Client: What surface of the target does the binder cover?

Consultant: The target is an AAA domain protein from Brucella, possibly one domain of it. The two-helix minibinder covers a patch of helices and a glycine-rich loop, with hydrophobic side chains flanked by charged ones. All structures and binding verdicts here come from computation, not experiment.

Client: The target sequence is: MKKAQIKIFVGPHGTGKTEAAKQIAADLGIDCVVTDMTYRSGLDYAGLGIPEINPYFSAQAVAVLEDFDGATENAKRELMQYSGIIPSDNTYPPHTYILTTQAHGKRIAELPSSIVGGSDESLRGVIEGLLEKSGFDRELLKAAQEIRVFGSGEQ

The starting binder is: SEELEKAYKKADNLAKIFKKLKKKESPEEAKELREVFEEVIKEHLKKFMSEEEAKEEAKKMMKKVQ

The predicted pose of the binder on its target:
Amino acid sequence: MKKAQIKIFVGPHGTGKTEAAKQIAADLGIDCVVTDMTYRSGLDYAGLGIPEINPYFSAQAVAVLEDFDGATENAKRELMQYSGIIPSDNTYPPHTYILTTQAHGKRIAELPSSIVGGSDESLRGVIEGLLEKSGFDRELLKAAQEIRVFGSGEQ
Amino acid sequence: SEELEKAYKKADNLAKIFKKLKKKESPEEAKELREVFEEVIKEHLKKFMSEEEAKEEAKKMMKKVQ
């Protein structure tokens, strides 16, 4: 059984984060569901959570969760349950989550390109540390298969 | 050891990157950035020393670049 896929797209507004996320879904030949996570509550149905991030309700698509740093703690916990980072009583089908954020975007986009690219662990640690200060859980950051930086050199 | 020298080289490079980034920030904003860089440097060094020693060494290296 495949695990959930978590990708994090970070950069300033208007740098193509959502467009790139939609392209990933297009390349996979599946639907893309985009939702704004700002102030989203996680408790709509006696603890059932947010339908847009629940893989049974989001039609087995790439879920693009915009401005994820603005999500409530309940919504963040629900994502971690659906992705298997936090254990739950339910078994969820594999799903792809792309979390977008502007948090620290200018700082991160200005990091040296030789360090930001690829799998450079030194700068990944800096990016993770900055995102953690903006409300990303450490376990979520460690689980992300990719942290992609937008806005480098566009200005 | 060779591995410790590599860890110090990485830590030094991180401190230099911080120095370049902080020039564009207020002192209040740079404090947050400093904390993140110190933690990353500490994590690299604590493979070779106690956490307390790694924390103090990271602070020392970051002070050199203010």
């Amino acid at each position: 059984m495949k695990k959930a896929q978590i990708k994090i797209f970070v950069g300033p507004h208007g740098t193509g984060k959502t467009e790139a996320a939609k392209q990933i879904a297009a390349d996979l030949g599946i639907d893309c569901v985009v939702t704004d996570m700002t102030y989203r509550s996680g408790l709509d149905y006696a603890g059932l959570g947010i339908p847009e991030i629940n893989p049974y309700f989001s039609a087995q698509a790439v879920a693009v969760l915009e401005d994820f740093d603005g999500a409530t703690e309940n919504a963040k916990r629900e994502l971690m349950q659906y992705s298997g980072i936090i254990p739950s009583d339910n078994t969820y089908p594999p799903h792809t989550y792309i979390l977008t954020t502007q948090a620290h975007g200018k700082r991160i986009a200005e990091l040296p390109s030789s360090i930001v690219g690829g799998s450079d662990e030194s700068l990944r640690g800096v990016i993770e540390g900055l995102l953690e200060k903006s409300g990303f859980d450490r376990e979520l950051l460690k689980a992300a298969q990719e942290i992609r930086v937008f806005g480098s050199g566009e200005q | 050891s060779e591995e410790l020298e590599k860890a110090y080289k990485k830590a030094d490079n991180l401190a230099k990157i911080f120095k370049k980034l902080k020039k564009k920030e207020s002192p209040e904003e740079a404090k947050e950035l400093r904390e993140v860089f110190e933690e990353v440097i500490k994590e690299h060094l604590k493979k070779f020393m106690s956490e307390e020693e790694a924390k103090e060494e990271a602070k020392k290296m970051m002070k050199k670049v203010q």

Consultant: The binder has 66 residues, so any residue numbered above 100 is the target's. Each design is made from, and compared with, the best so far, called the template.

Client: In the binder's second helix, Glu32 forms a salt bridge with Arg107 and rests against Lys133. What does Glu32 to Asp do?

Consultant: It gives a poorer predicted binder. Asp32 still touches Lys133, but the bridge is gone, as is Glu29's backbone hydrogen bond to Arg107. The shorter side chain probably cannot reach the arginine.

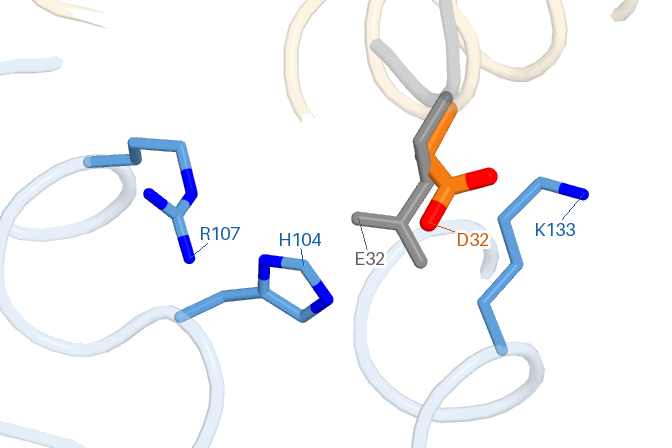
Glu32 to Asp near His104, Arg107 and Lys133, with the old side chain gray, the new one orange and target residues blue. Here and below, any dashes link polar atoms that lie close in one sampled model; the text counts only contacts that most of the models share.

Client: And Asn13 to Ala, in the first helix? Asn13 has no steady target contact.

Consultant: The modelled interaction gets stronger, making this the template. Ala13 packs against Ile115, and His44 now meets Ser122. A small, helix-friendly methyl group may suit that hydrophobic neighbor better than an amide.

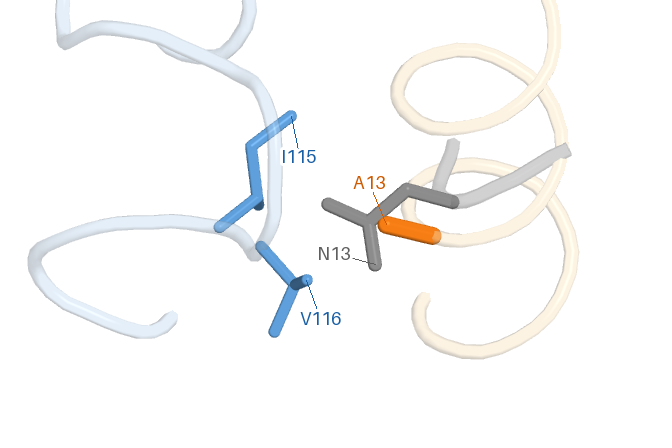
Asn13 to Ala beside the target's Ile115 and Val116.

Client: Lys20 also lacks a steady partner. What about Lys20 to Arg?

Consultant: Predicted binding is about the same, so Lys20 stays. Arg20 hydrogen-bonds to the backbone of Glu110, perhaps gaining little over bonding with water.

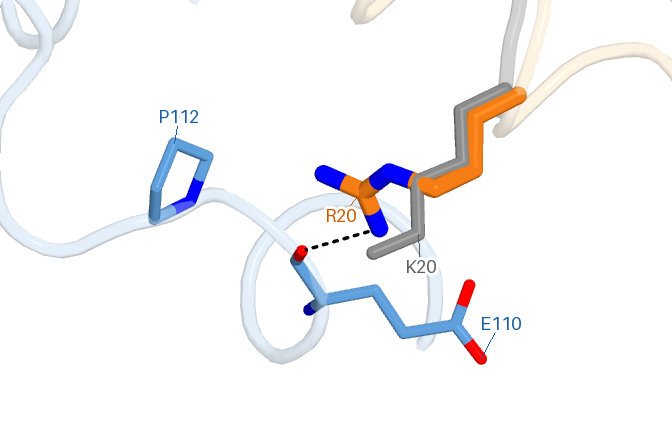
Lys20 to Arg near the target's Glu110 and Pro112.

Client: Take Lys10 to Glu with Ile17 to Ala. In the template, Lys10 only grazes Ile115 through Gly117 and Ser122, while Ile17 lies against Pro112.

Consultant: This is a better predicted binder and becomes the template. Glu10 sits against Gly118 and Ser119, hydrogen-bonding to Ser119, including its backbone, and to Ser122. Ala17 packs against Ser114 and Ile115, and Leu21 shifts from Glu110 to Ser114. A carboxylate suits backbone amides and hydroxyls, and alanine may let the helix settle closer, but neither mutation can be credited alone.

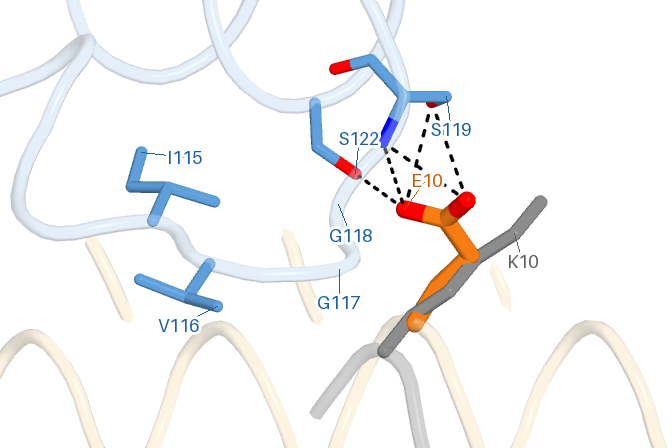
Lys10 to Glu beside the target's Ile115 through Ser119 and Ser122.

Client: Leu21 now rests on Ser114, and Val40, in the second helix, on Gly125 and Val126. What about Leu21 to Ser with Val40 to Glu?

Consultant: The modelled interaction gets much weaker. Ser21 only brushes Leu111 and Ser114, while Glu40 stays against Gly125 and Val126. Leu14 loses Ile115, and Leu33 loses Leu130. Either lost hydrophobic bulk or a charge against a nonpolar surface could be responsible.

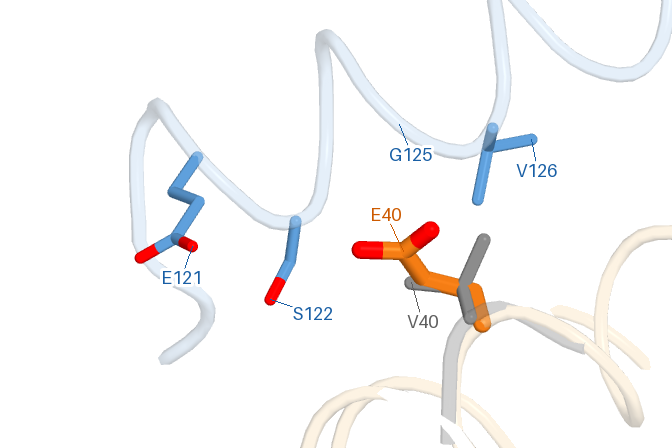
Val40 to Glu near the target's Glu121, Ser122, Gly125 and Val126.

Client: Suppose the only change at that Ser114 contact is Leu21 to Asn.

Consultant: That is a far poorer predicted binder. Asn21 hydrogen-bonds to Ser114, but Ala17 loses that serine and Glu29 its bond to Arg107. The hydrogen bond apparently cannot replace leucine's hydrophobic packing, which fits the serine result too.

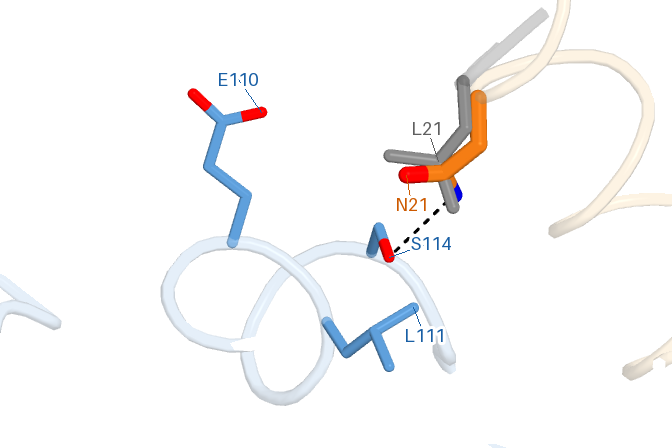
Leu21 to Asn near the target's Glu110, Leu111 and Ser114.

Client: How about Glu29 to Gly with Val36 to Trp? Glu29 has that backbone bond to Arg107, and Val36 nestles among Val126, Gly129, Leu130 and Lys133.

Consultant: Predicted binding is far weaker, and the binder cannot be placed reliably enough to describe contacts. Tryptophan may overfill the site, or glycine may loosen the second helix.

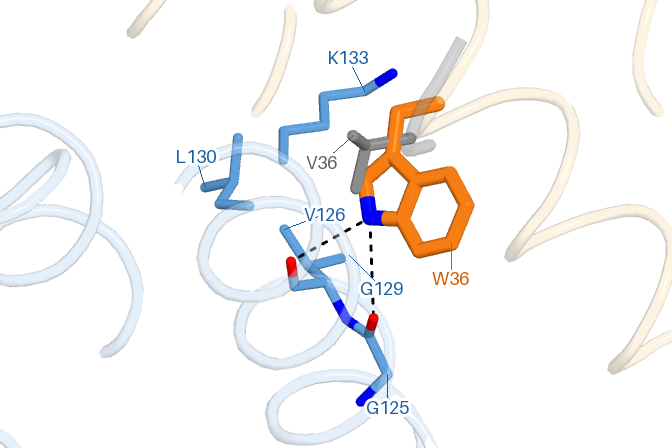
Val36 to Trp by the target's Gly125, Val126, Gly129, Leu130 and Lys133.

Client: And Lys6 to Glu with Glu10 to Val? Lys6 has no steady contact, while Glu10 bonds to Ser119 and Ser122.

Consultant: The modelled interaction hardly changes, and the template stands. Glu6 makes no lasting contact either, and Val10 merely skims the loop and Ser122. Glu10's hydrogen bonds may matter less than they appear to.

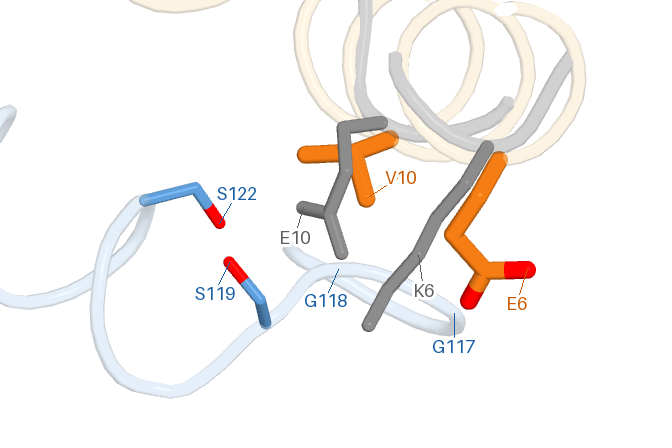
Lys6 to Glu and Glu10 to Val, with the target's Gly117, Gly118, Ser119 and Ser122.

Client: In the second helix, His44 touches Glu121 and hydrogen-bonds to Ser122. What does His44 to Asn do?

Consultant: It makes a comparable predicted binder and is not kept. Asn44 retains the Ser122 bond, while Phe37 gains Leu111 and Val40 gains Ser122. The ring seems dispensable.

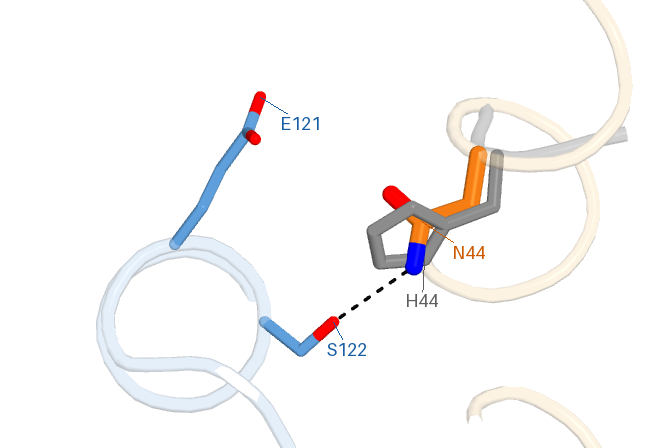
His44 to Asn beside the target's Glu121 and Ser122.

Client: Phe37 packs against Val126. What about Phe37 to Ile?

Consultant: Predicted binding holds level, and Phe37 remains. Ile37 also meets Val126, suggesting that an aliphatic side chain serves as well as an aromatic one.

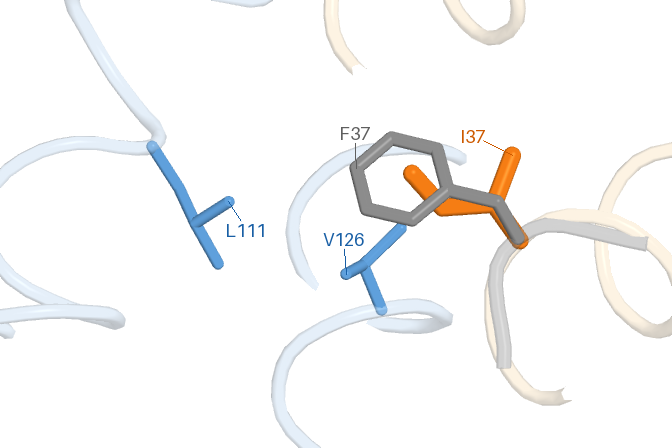
Phe37 to Ile near the target's Leu111 and Val126.

Client: Consider Ala17 to Gln with Glu32 to Lys. Ala17 sits against Ser114 and Ile115, and Glu32 bridges to Arg107 and touches Lys133.

Consultant: The modelled interaction gets far weaker. Gln17 touches Pro112 instead, Glu10 loses its backbone bond to Ser119, and Leu21 leaves Ser114. Lys32 touches Lys133 but has no bridge. Glutamine may push the first helix away, and lysine faces two positive residues, so both are suspects.

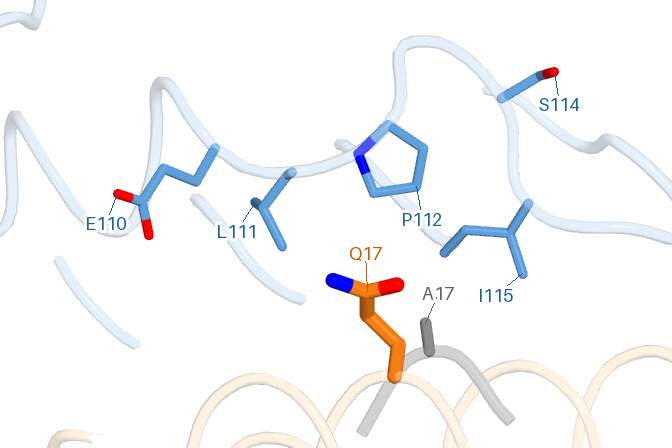
Ala17 to Gln near the target's Glu110, Leu111, Pro112, Ser114 and Ile115.

Client: What about Glu10 to Met with Leu33 to Phe? Glu10 bonds to Ser119 and Ser122, and Leu33 packs against Leu130.

Consultant: The pair gives a poorer predicted binder. Met10 touches both serines without hydrogen bonds. Phe33 contacts Leu130 and Arg107, which loses its links to Glu29 and Glu32. The ring may crowd that arginine, though its effect is not isolated.

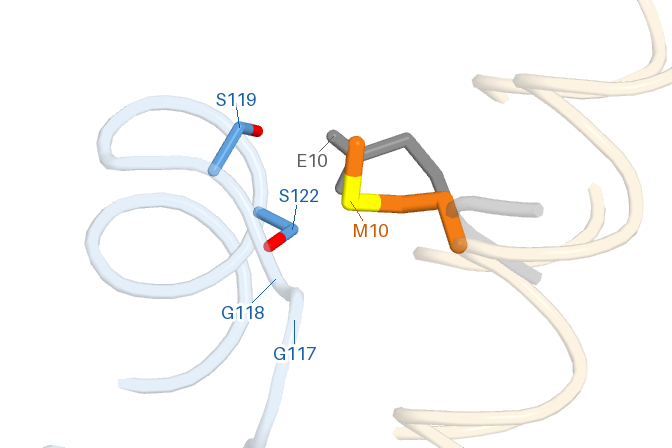
Glu10 to Met beside the target's Gly117, Gly118, Ser119 and Ser122.

Client: And Arg34 to Ala with His44 to Val? Arg34 has no steady contact, while His44 meets Glu121 and Ser122.

Consultant: Predicted binding is much the same, so neither is adopted. Ala34 has no steady partner, and Val44 just brushes Ser122, which Val40 now contacts. Even the hydrogen bond at position 44 appears optional.

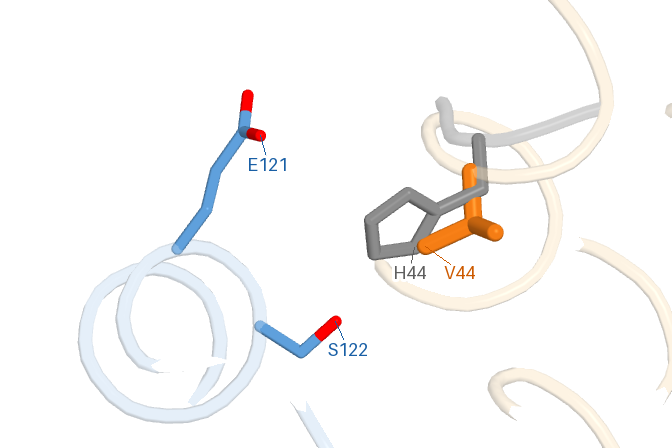
His44 to Val beside the target's Glu121 and Ser122.

Client: What does Glu10 to Arg do, reversing the charge that bonds to those two serines?

Consultant: The modelled interaction is essentially unchanged, and Glu10 stays. Arg10 lies against Gly118 and Ser119 without the hydrogen bonds, and Ala13 picks up Gly117. This uncharged loop seems to accept either sign.

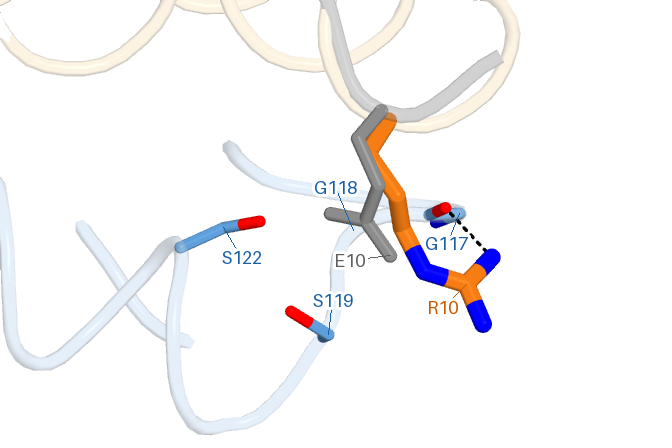
Glu10 to Arg beside the target's Gly117, Gly118, Ser119 and Ser122.

Client: In the second helix, Glu35 forms a salt bridge with Lys133, and Lys47 with Glu121. What about Glu35 to Gln with Lys47 to Ile?

Consultant: This is an equivalent predicted binder, leaving the template in place. Gln35 hydrogen-bonds to Lys133, and Ile47 has no steady contact. These bridges probably add little, as is common where water competes.

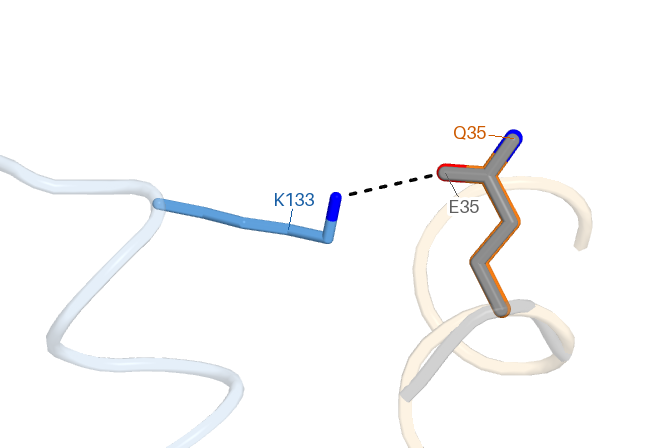
Glu35 to Gln beside the target's Lys133.

Client: And Glu10 to Val by itself, at the contact with Gly118, Ser119 and Ser122?

Consultant: Predicted binding stays about level. Val10 touches Gly118, while Ala13 gains Gly117 and Val40 gains Ser122. Glu10's hydrogen bonds again look replaceable, hinting that Ala17 mattered more in their joint gain, though that is an inference.

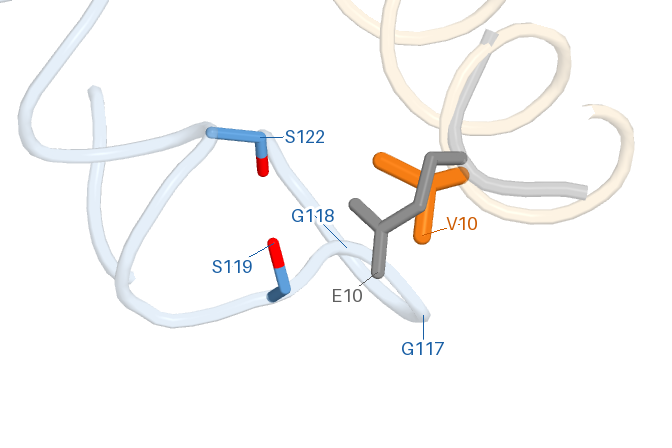
Glu10 to Val beside the target's Gly117, Gly118, Ser119 and Ser122.

Client: Which design is best overall?

Consultant: The template carrying Asn13 to Ala, Lys10 to Glu and Ile17 to Ala. It is a far better predicted binder than the start, with a confidently modelled interface.

Its sequence is: SEELEKAYKEADALAKAFKKLKKKESPEEAKELREVFEEVIKEHLKKFMSEEEAKEEAKKMMKKVQ

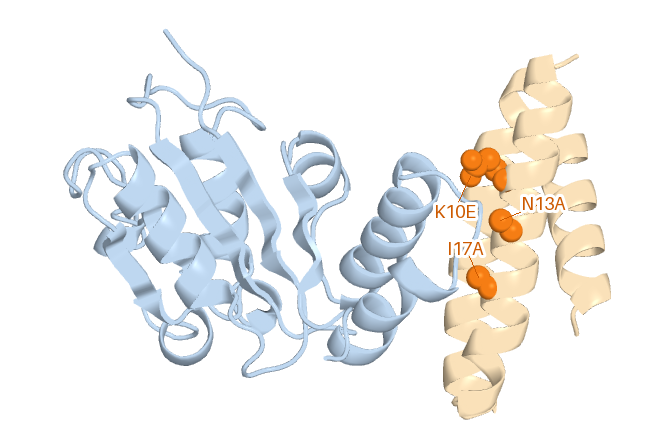
The final complex, with the target pale blue, the binder pale orange and the side chains that differ from the start as orange spheres.

Client: So what does this target want from a binder?

Consultant: The predictions favor alanines at binder positions 13 and 17, near Ser114 and Ile115, with hydrophobic Leu14 and Leu21 alongside. On the second helix, Leu33, Val36, Phe37 and Val40 cover the surface from Gly125 to Leu130, and isoleucine also serves at 37. Position 32 favors glutamate, long enough to reach Arg107. Positions 10 and 44 tolerate varied chemistry, and the bridges from 35 and 47 look optional.

The clearest things to avoid are a small polar residue at 21 and a shorter acid at 32. Extra bulk at 17, 33 or 36, glycine at 29, lysine at 32 and a charge at 40 also accompany weaker predicted binding, but each appears only in a pair, so those warnings are less certain.